# Redesigning a minibinder against a Rap1a immunity protein

The target is a Rap1a immunity protein domain-containing protein from Rhodobacterales.

Target sequence: MKLLAVLLCMTSAPLAAQTASGNEIAAACDHLDEADIRGGYCIGYIIGAWEGIKIGAFEALVVSGAKGTAEELDGMVNSILGICAPVSVERGQIVDIVIGYFEQNPAIRHLPARSLIREAMVESFPCK

Starting binder: SQFAKTFLKAGKALIEALLKVEKGMTKEEMEEELEEFEELLEEEFEEFEDDDDEDVSDREKALMRWLIDAMKETFKVFVERQ

Predicted structure:
């Protein structure tokens, strides 16, 4: 009588960490209107990457000794990023902008999605 | 760290909320789930902010505020598209 083998951990070398490509995120975004967790992945990645870009710029300012009101620091973040989105821009708009950028730029969609998200935002909300 | 624990709790709550919607909900049920999710995430933030057992800097509080808000907006945008 064979026992069902419990898979002892022969597995696997740790998988190398992978950055989501624009292709991977664009594929998830095909499910946005389907009550599907892949739509949630699309939205969460785009919003998370956008907020992470802002957090990174903010932390760089703080480490460099920048001081100011919240408004002044936000303006400095915008200058570092080259992204001047009005405060009224909604997160759903940002998702739509990024999805449009993926659709318009298939030749570079294999690049890291966070880089493409940054480029989409620079193109959409350039600082004067 | 307390930051990592709070982040993982909030992220787990987001994944669970998304999975509930995937199993089937009316739009009205989704809006109720959104309200409960937002309240849960605010509670997690308040616990993080008030934890006397760990020295949480003002910078860490600001970063957690930002991440919690991003997770709340993620589910909000998801519900709005359904």
């Amino acid at each position: 009588m064979k026992l069902l083998a419990v898979l002892l951990c022969m597995t696997s070398a740790p998988l190398a960490a992978q950055t989501a490509s624009g292709n991977e995120i664009a594929a998830a975004c095909d499910h946005l209107d389907e009550a599907d967790i892949r739509g949630g992945y699309c939205i969460g990645y785009i919003i998370g990457a956008w907020e992470g870009i802002k957090i990174g710029a903010f932390e760089a300012l703080v480490v460099s000794g920048a001081k100011g009101t919240a408004e002044e620091l936000d303006g400095m973040v915008n200058s570092i990023l080259g992204i001047c989105a009005p405060v009224s821009v909604e997160r759903g708009q940002i998702v739509d902008i990024v999805i449009g950028y993926f659709e318009q730029n298939p030749a570079i969609r294999h690049l890291p999605a966070r880089s493409l998200i940054r480029e989409a935002m620079v193109e959409s909300f350039p600082c004067k | 760290s307390q930051f990592a624990k709070t982040f993982l709790k909030a992220g787990k709550a987001l994944i669970e909320a998304l999975l509930k919607v995937e199993k089937g909900m009316t739009k009205e049920e989704m809006e109720e789930e959104l309200e409960e999710f937002e309240e849960l995430l605010e509670e997690e933030f308040e616990e993080f902010e008030d934890d006397d057992d760990e020295d949480v800097s003002d910078r860490e509080k600001a970063l957690m505020r930002w991440l919690i808000d991003a997770m709340k907006e993620t589910f909000k945008v998801f519900v709005e598209r359904q």

All structures and binding effects here are predicted from modelled interfaces, not measured.

## Round 1

If Leu63Val and Glu73Asp are introduced into the binder's third helix, binding is predicted to improve. Val63 keeps leucine's contact with target Ile55. Glu73 only rests against target Arg91, whereas the shorter Asp73 also forms a salt bridge, a plausible source of the gain. This variant becomes the template.

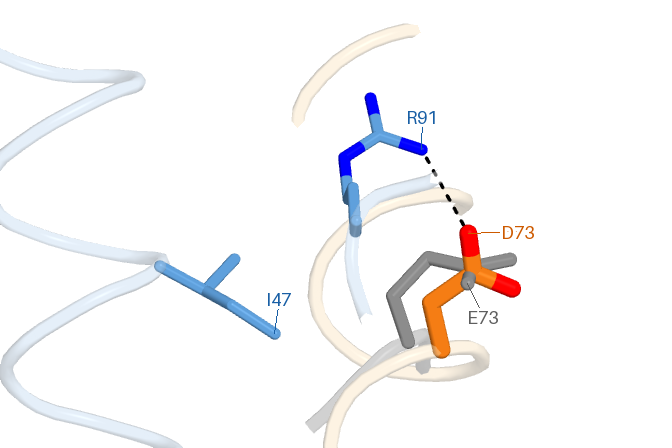
Glu73Asp beside target Ile47 and Arg91, with the old side chain gray, the new one orange and target residues blue. Throughout, dashed lines are the polar contacts of just the one model drawn; a bond that most other predictions lack is treated as absent in the text.

## Round 2

Modelled next are Glu22Ser and Thr74Val, which appear to enhance binding. In the first helix, Ser22 removes a negative charge beside target Asp36 while keeping a hydrogen bond to the target's Ile37 backbone. Val74 replaces a hydroxyl with a methyl, suiting the nonpolar target surface, where it meets Gly44 and Ile47 as well as Ile43. Both changes carry forward.

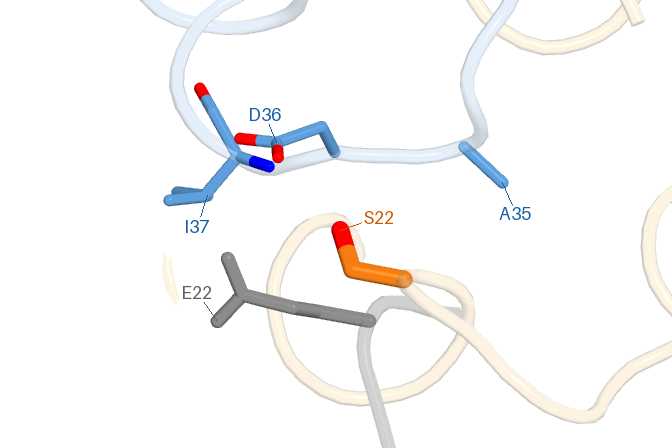
Glu22Ser beside target Ala35, Asp36 and Ile37.

## Round 3

The predicted effect on affinity of Leu18Phe, Lys23Glu, Arg59Gln and Val77Ile is strongly detrimental. Binder residue 18 leaves target Gly40 for Leu3, and Gln59 lacks arginine's salt bridge to target Glu59. The binder shifts, perhaps to accommodate the phenyl ring, and its Ser22 loses the backbone hydrogen bond. The template stays.

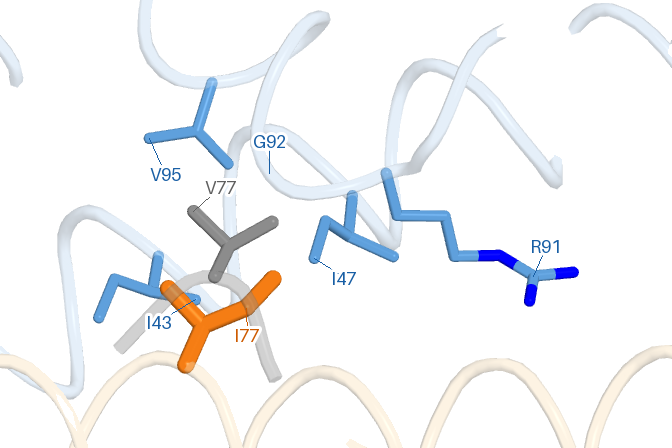
Val77Ile beside target Ile43, Arg91 and Gly92.

## Round 4

With Leu18Gly and Trp66Pro, binding is expected to weaken greatly. Gly18 loses target Gly40. Trp66 hydrogen-bonds to target Glu51 and covers Lys54, Ile55 and Phe58, whereas proline only grazes the target. Both replacements also tend to destabilize helices, which may compound the loss. Neither is kept.

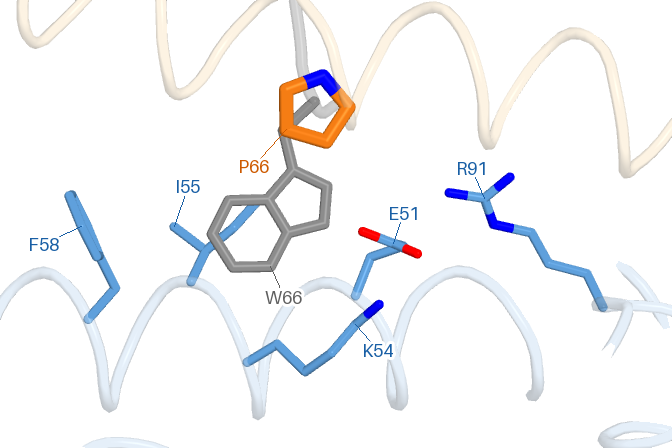
Trp66Pro beside target Glu51, Lys54, Ile55 and Phe58.

## Round 5

Arg59Glu and Val77Ile, modelled together, appear to leave binding about the same, so the template stands. Binder residue 59 trades its salt bridge with target Glu59 for a like-charge encounter, yet still lies against target Phe58 and Val62. Ile77 adds contact with target Arg91. Unless these effects cancel, the bridge matters little, and round 3's setback more likely stems from binder position 18 or 23.

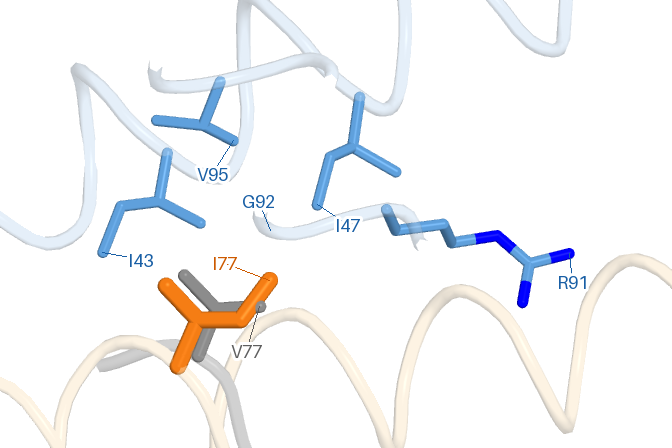
Val77Ile among target Ile43, Ile47, Arg91 and Gly92.

## Round 6

The computed effect of Val74Tyr and Arg81His on affinity is severely detrimental. Tyr74 gains a hydrogen bond to the target's Gly40 backbone but loses Ile47, and its bulk may explain why the binder's first helix sheds contacts. His81, shorter and mostly neutral, keeps target Leu32 but forfeits the salt bridges to Asp33 and Asp96. Both changes are dropped.

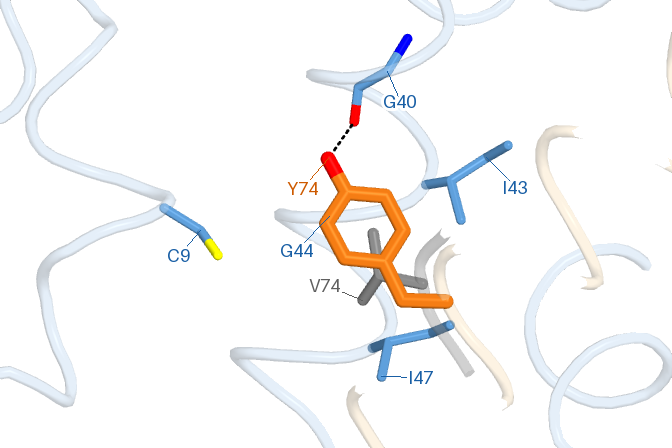
Val74Tyr beside target Gly40, Ile43, Gly44 and Ile47.

## Round 7

If Ser22Asn, Val63Ile, Val77Gly and Arg81Ser are introduced, predicted binding falls sharply. The variant cannot be placed reliably, so its contacts are unknown. Judging from the template, which stays, Gly77 would give up packing against target Ile43 and Gly92, and Ser81 could not replace arginine's salt bridges.

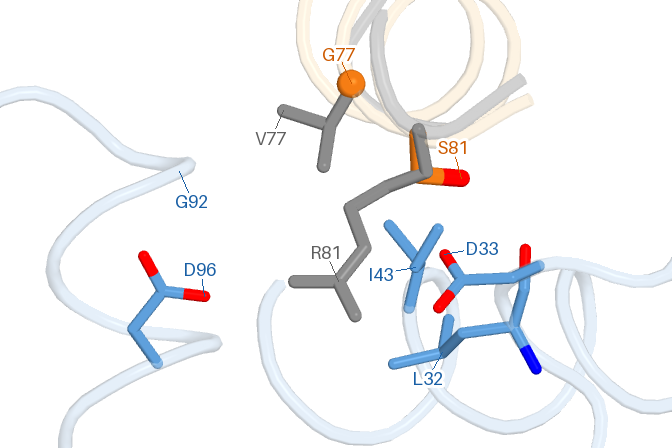
Arg81Ser and Val77Gly laid onto the template's pose, near target Asp33, Ile43, Gly92 and Asp96.

## Round 8

Here the modelled changes are Ser22Pro, Ala70Tyr, Asp73Tyr and Val74Ile, and they appear to impair binding severely. No dependable arrangement of the complex emerges. Tyrosines may crowd the area around target Glu51 and Arg91, and Tyr73 lacks the charge for a salt bridge. The template is unchanged.

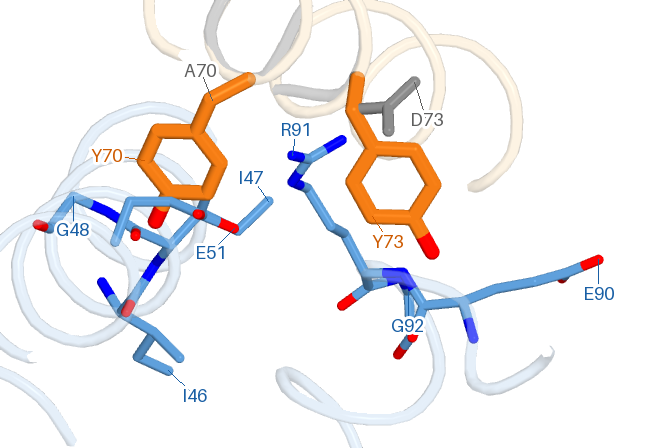
Ala70Tyr and Asp73Tyr laid onto the template's pose, near target Ile47, Glu51 and Arg91.

## Round 9

For Ala70Ile and Asp73Glu, the expected effect on affinity is strongly detrimental. Ala70 touches target Glu51 and Arg91, while the branched Ile70 keeps only Glu51. Glu73 loses the salt bridge to target Arg91, suggesting, as in round 1, that the acid's length matters. Neither change is retained.

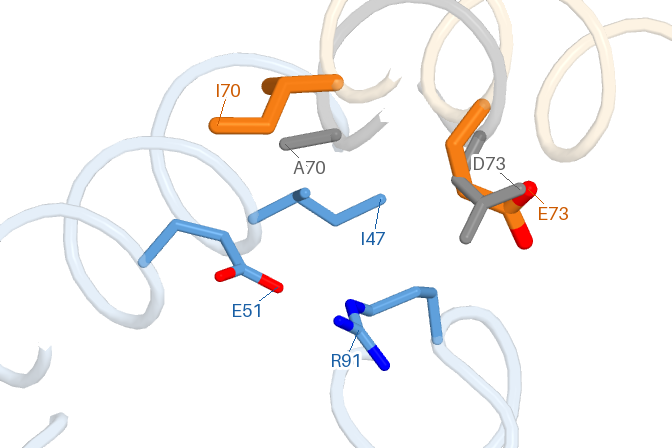
Ala70Ile and Asp73Glu beside target Ile47, Glu51 and Arg91.

## Round 10

With Ala13Lys and Arg59Glu, binding is predicted to stay about the same. Binder position 13 makes no lasting target contact either way. Binder residue 59 loses its salt bridge and merely brushes target Val62, again suggesting that arginine is dispensable. The template holds.

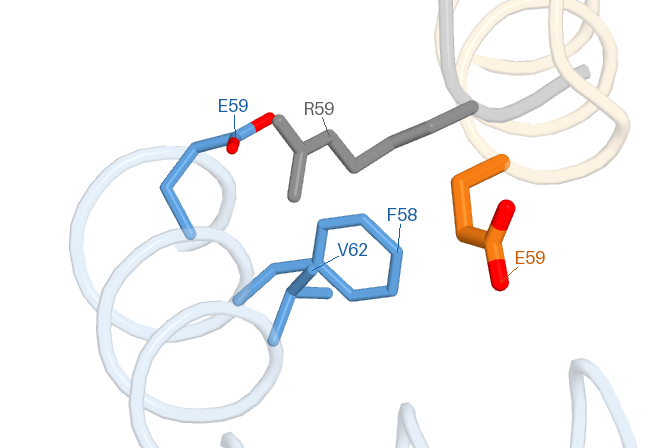
Arg59Glu beside target Phe58, Glu59 and Val62.

## Round 11

Leu67Met and Ala70Leu, as modelled, appear to impair binding greatly. Residue 67 of the binder comes away from target Ile55, while Leu70 gains target Ile47 but loses Arg91. A larger residue at 70 may unseat the helix, since binder Trp66 also loses target Lys54. Both changes are discarded.

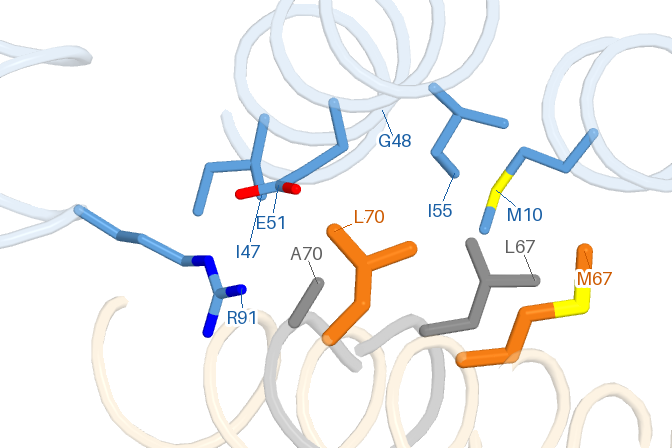
Ala70Leu and Leu67Met beside target Ile47, Glu51, Ile55 and Arg91.

## Round 12

The predicted effect on affinity of Val21Ala, Ser57Thr, Arg59Glu and Ala62Ile is beneficial. Ile62 reaches target Phe58, where alanine makes no lasting contact. This hydrophobic addition is the likeliest contributor, since Ala21 and Thr57 have little or no target contact and Arg59Glu looks neutral in earlier rounds. Binder Ser22 also settles against target Ile37, although Trp66 loses its hydrogen bond. All four changes enter the template.

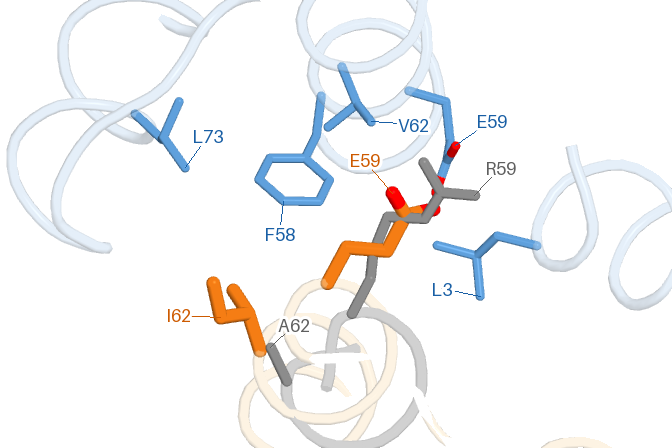
Arg59Glu and Ala62Ile beside target Phe58, Glu59 and Val62.

## Round 13

If Ala4Thr, Leu19Tyr, Glu59Ser and Leu67Met are introduced, predicted binding stays about level, and the template remains. Tyr19 only skims target Ile37 and binder Ser22 loses its hydrogen bond, but Ser59 retains target Phe58 and Val62. Met67 keeps target Ile55 this time, pointing toward Ala70Leu as round 11's main problem.

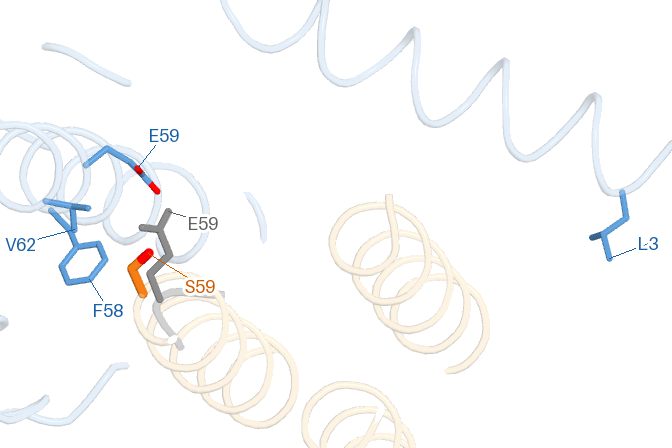
Glu59Ser beside target Phe58, Glu59 and Val62.

## Round 14

Modelled in this round are Phe7Leu and Gln82Met, which appear to leave binding essentially unaffected. Binder position 7 stays off the interface. At the binder's tip, Met82 exchanges hydrogen bonds to the target's Leu32 and Ala35 backbone for packing along Asp33, Glu34 and Ala35, possibly an even trade. Neither is adopted.

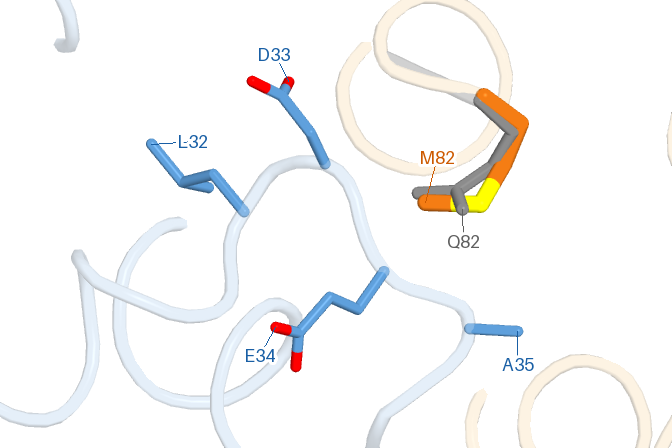
Gln82Met beside target Leu32, Asp33, Glu34 and Ala35.

## Round 15

The computed effect of Phe3Trp and Ala70Asp on affinity is detrimental. Trp3 loses phenylalanine's contact with target Val6. Asp70 gains a salt bridge to target Arg91 but sits near the target's Glu51, where repulsion may offset it. The template stays.

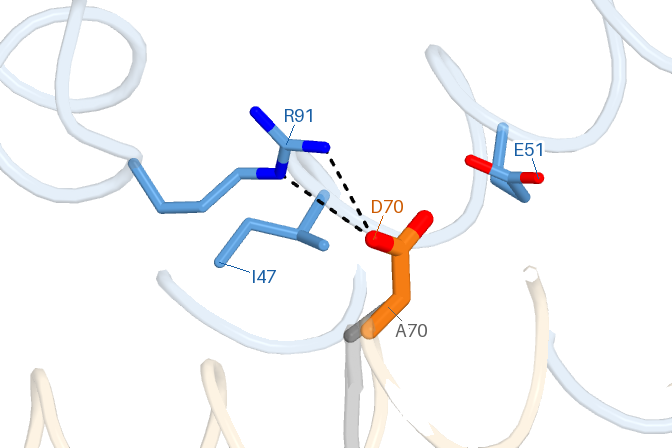
Ala70Asp beside target Ile47, Glu51 and Arg91.

## Round 16

With Ser22Lys and Val74Thr, binding is expected to weaken greatly. The long Lys22 loses serine's fit against target Asp36 and Ile37, including the hydrogen bond. The more polar Thr74 keeps target Ile43 but loses Gly44 and Ile47. Either could be responsible, and neither is kept.

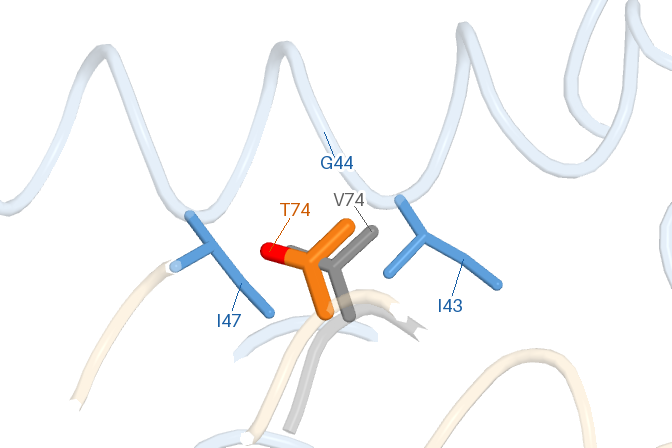
Val74Thr beside target Ile43, Gly44 and Ile47.

## The final design

The best design is the round 12 template, predicted to bind far better than the start. It carries Val21Ala, Glu22Ser, Ser57Thr, Arg59Glu, Ala62Ile, Leu63Val, Glu73Asp and Thr74Val.

Final sequence: SQFAKTFLKAGKALIEALLKASKGMTKEEMEEELEEFEELLEEEFEEFEDDDDEDVTDEEKIVMRWLIDAMKDVFKVFVERQ

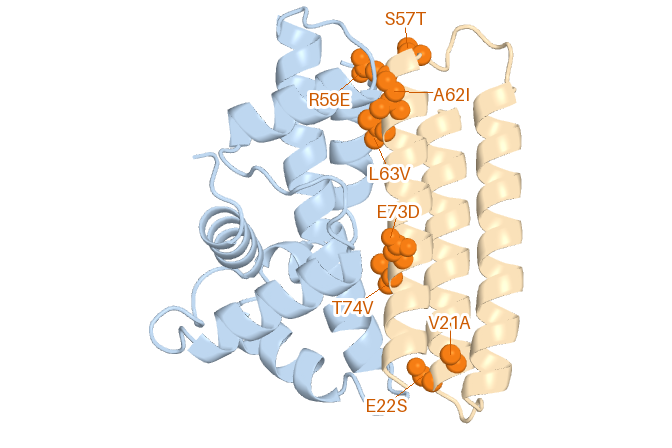
The final complex, with the target pale blue, the binder pale orange and side chains that differ from the start as orange spheres.

## What this target wants

Because changes always come in groups, single-position preferences are inferences. The predictions favor a nonpolar face on the binder's third helix: Ile62, Val63, Trp66 and Leu67 over target Ile55 and Phe58, and Val74, Val77 and Phe78 around target Ile43. Alongside it, they favor a short acid at binder position 73 for target Arg91, and arginine at 81 for target Asp33 and Asp96. On the binder's first helix, they favor leucine at 18 and a small, neutral hydrogen-bonding serine at 22. Binder positions 59 and 82 appear tolerant.

The predictions disfavor enlarging binder Ala70, placing bulky or polar residues at 74, putting long charged side chains at 22, and introducing glycine or proline into the contacting helices.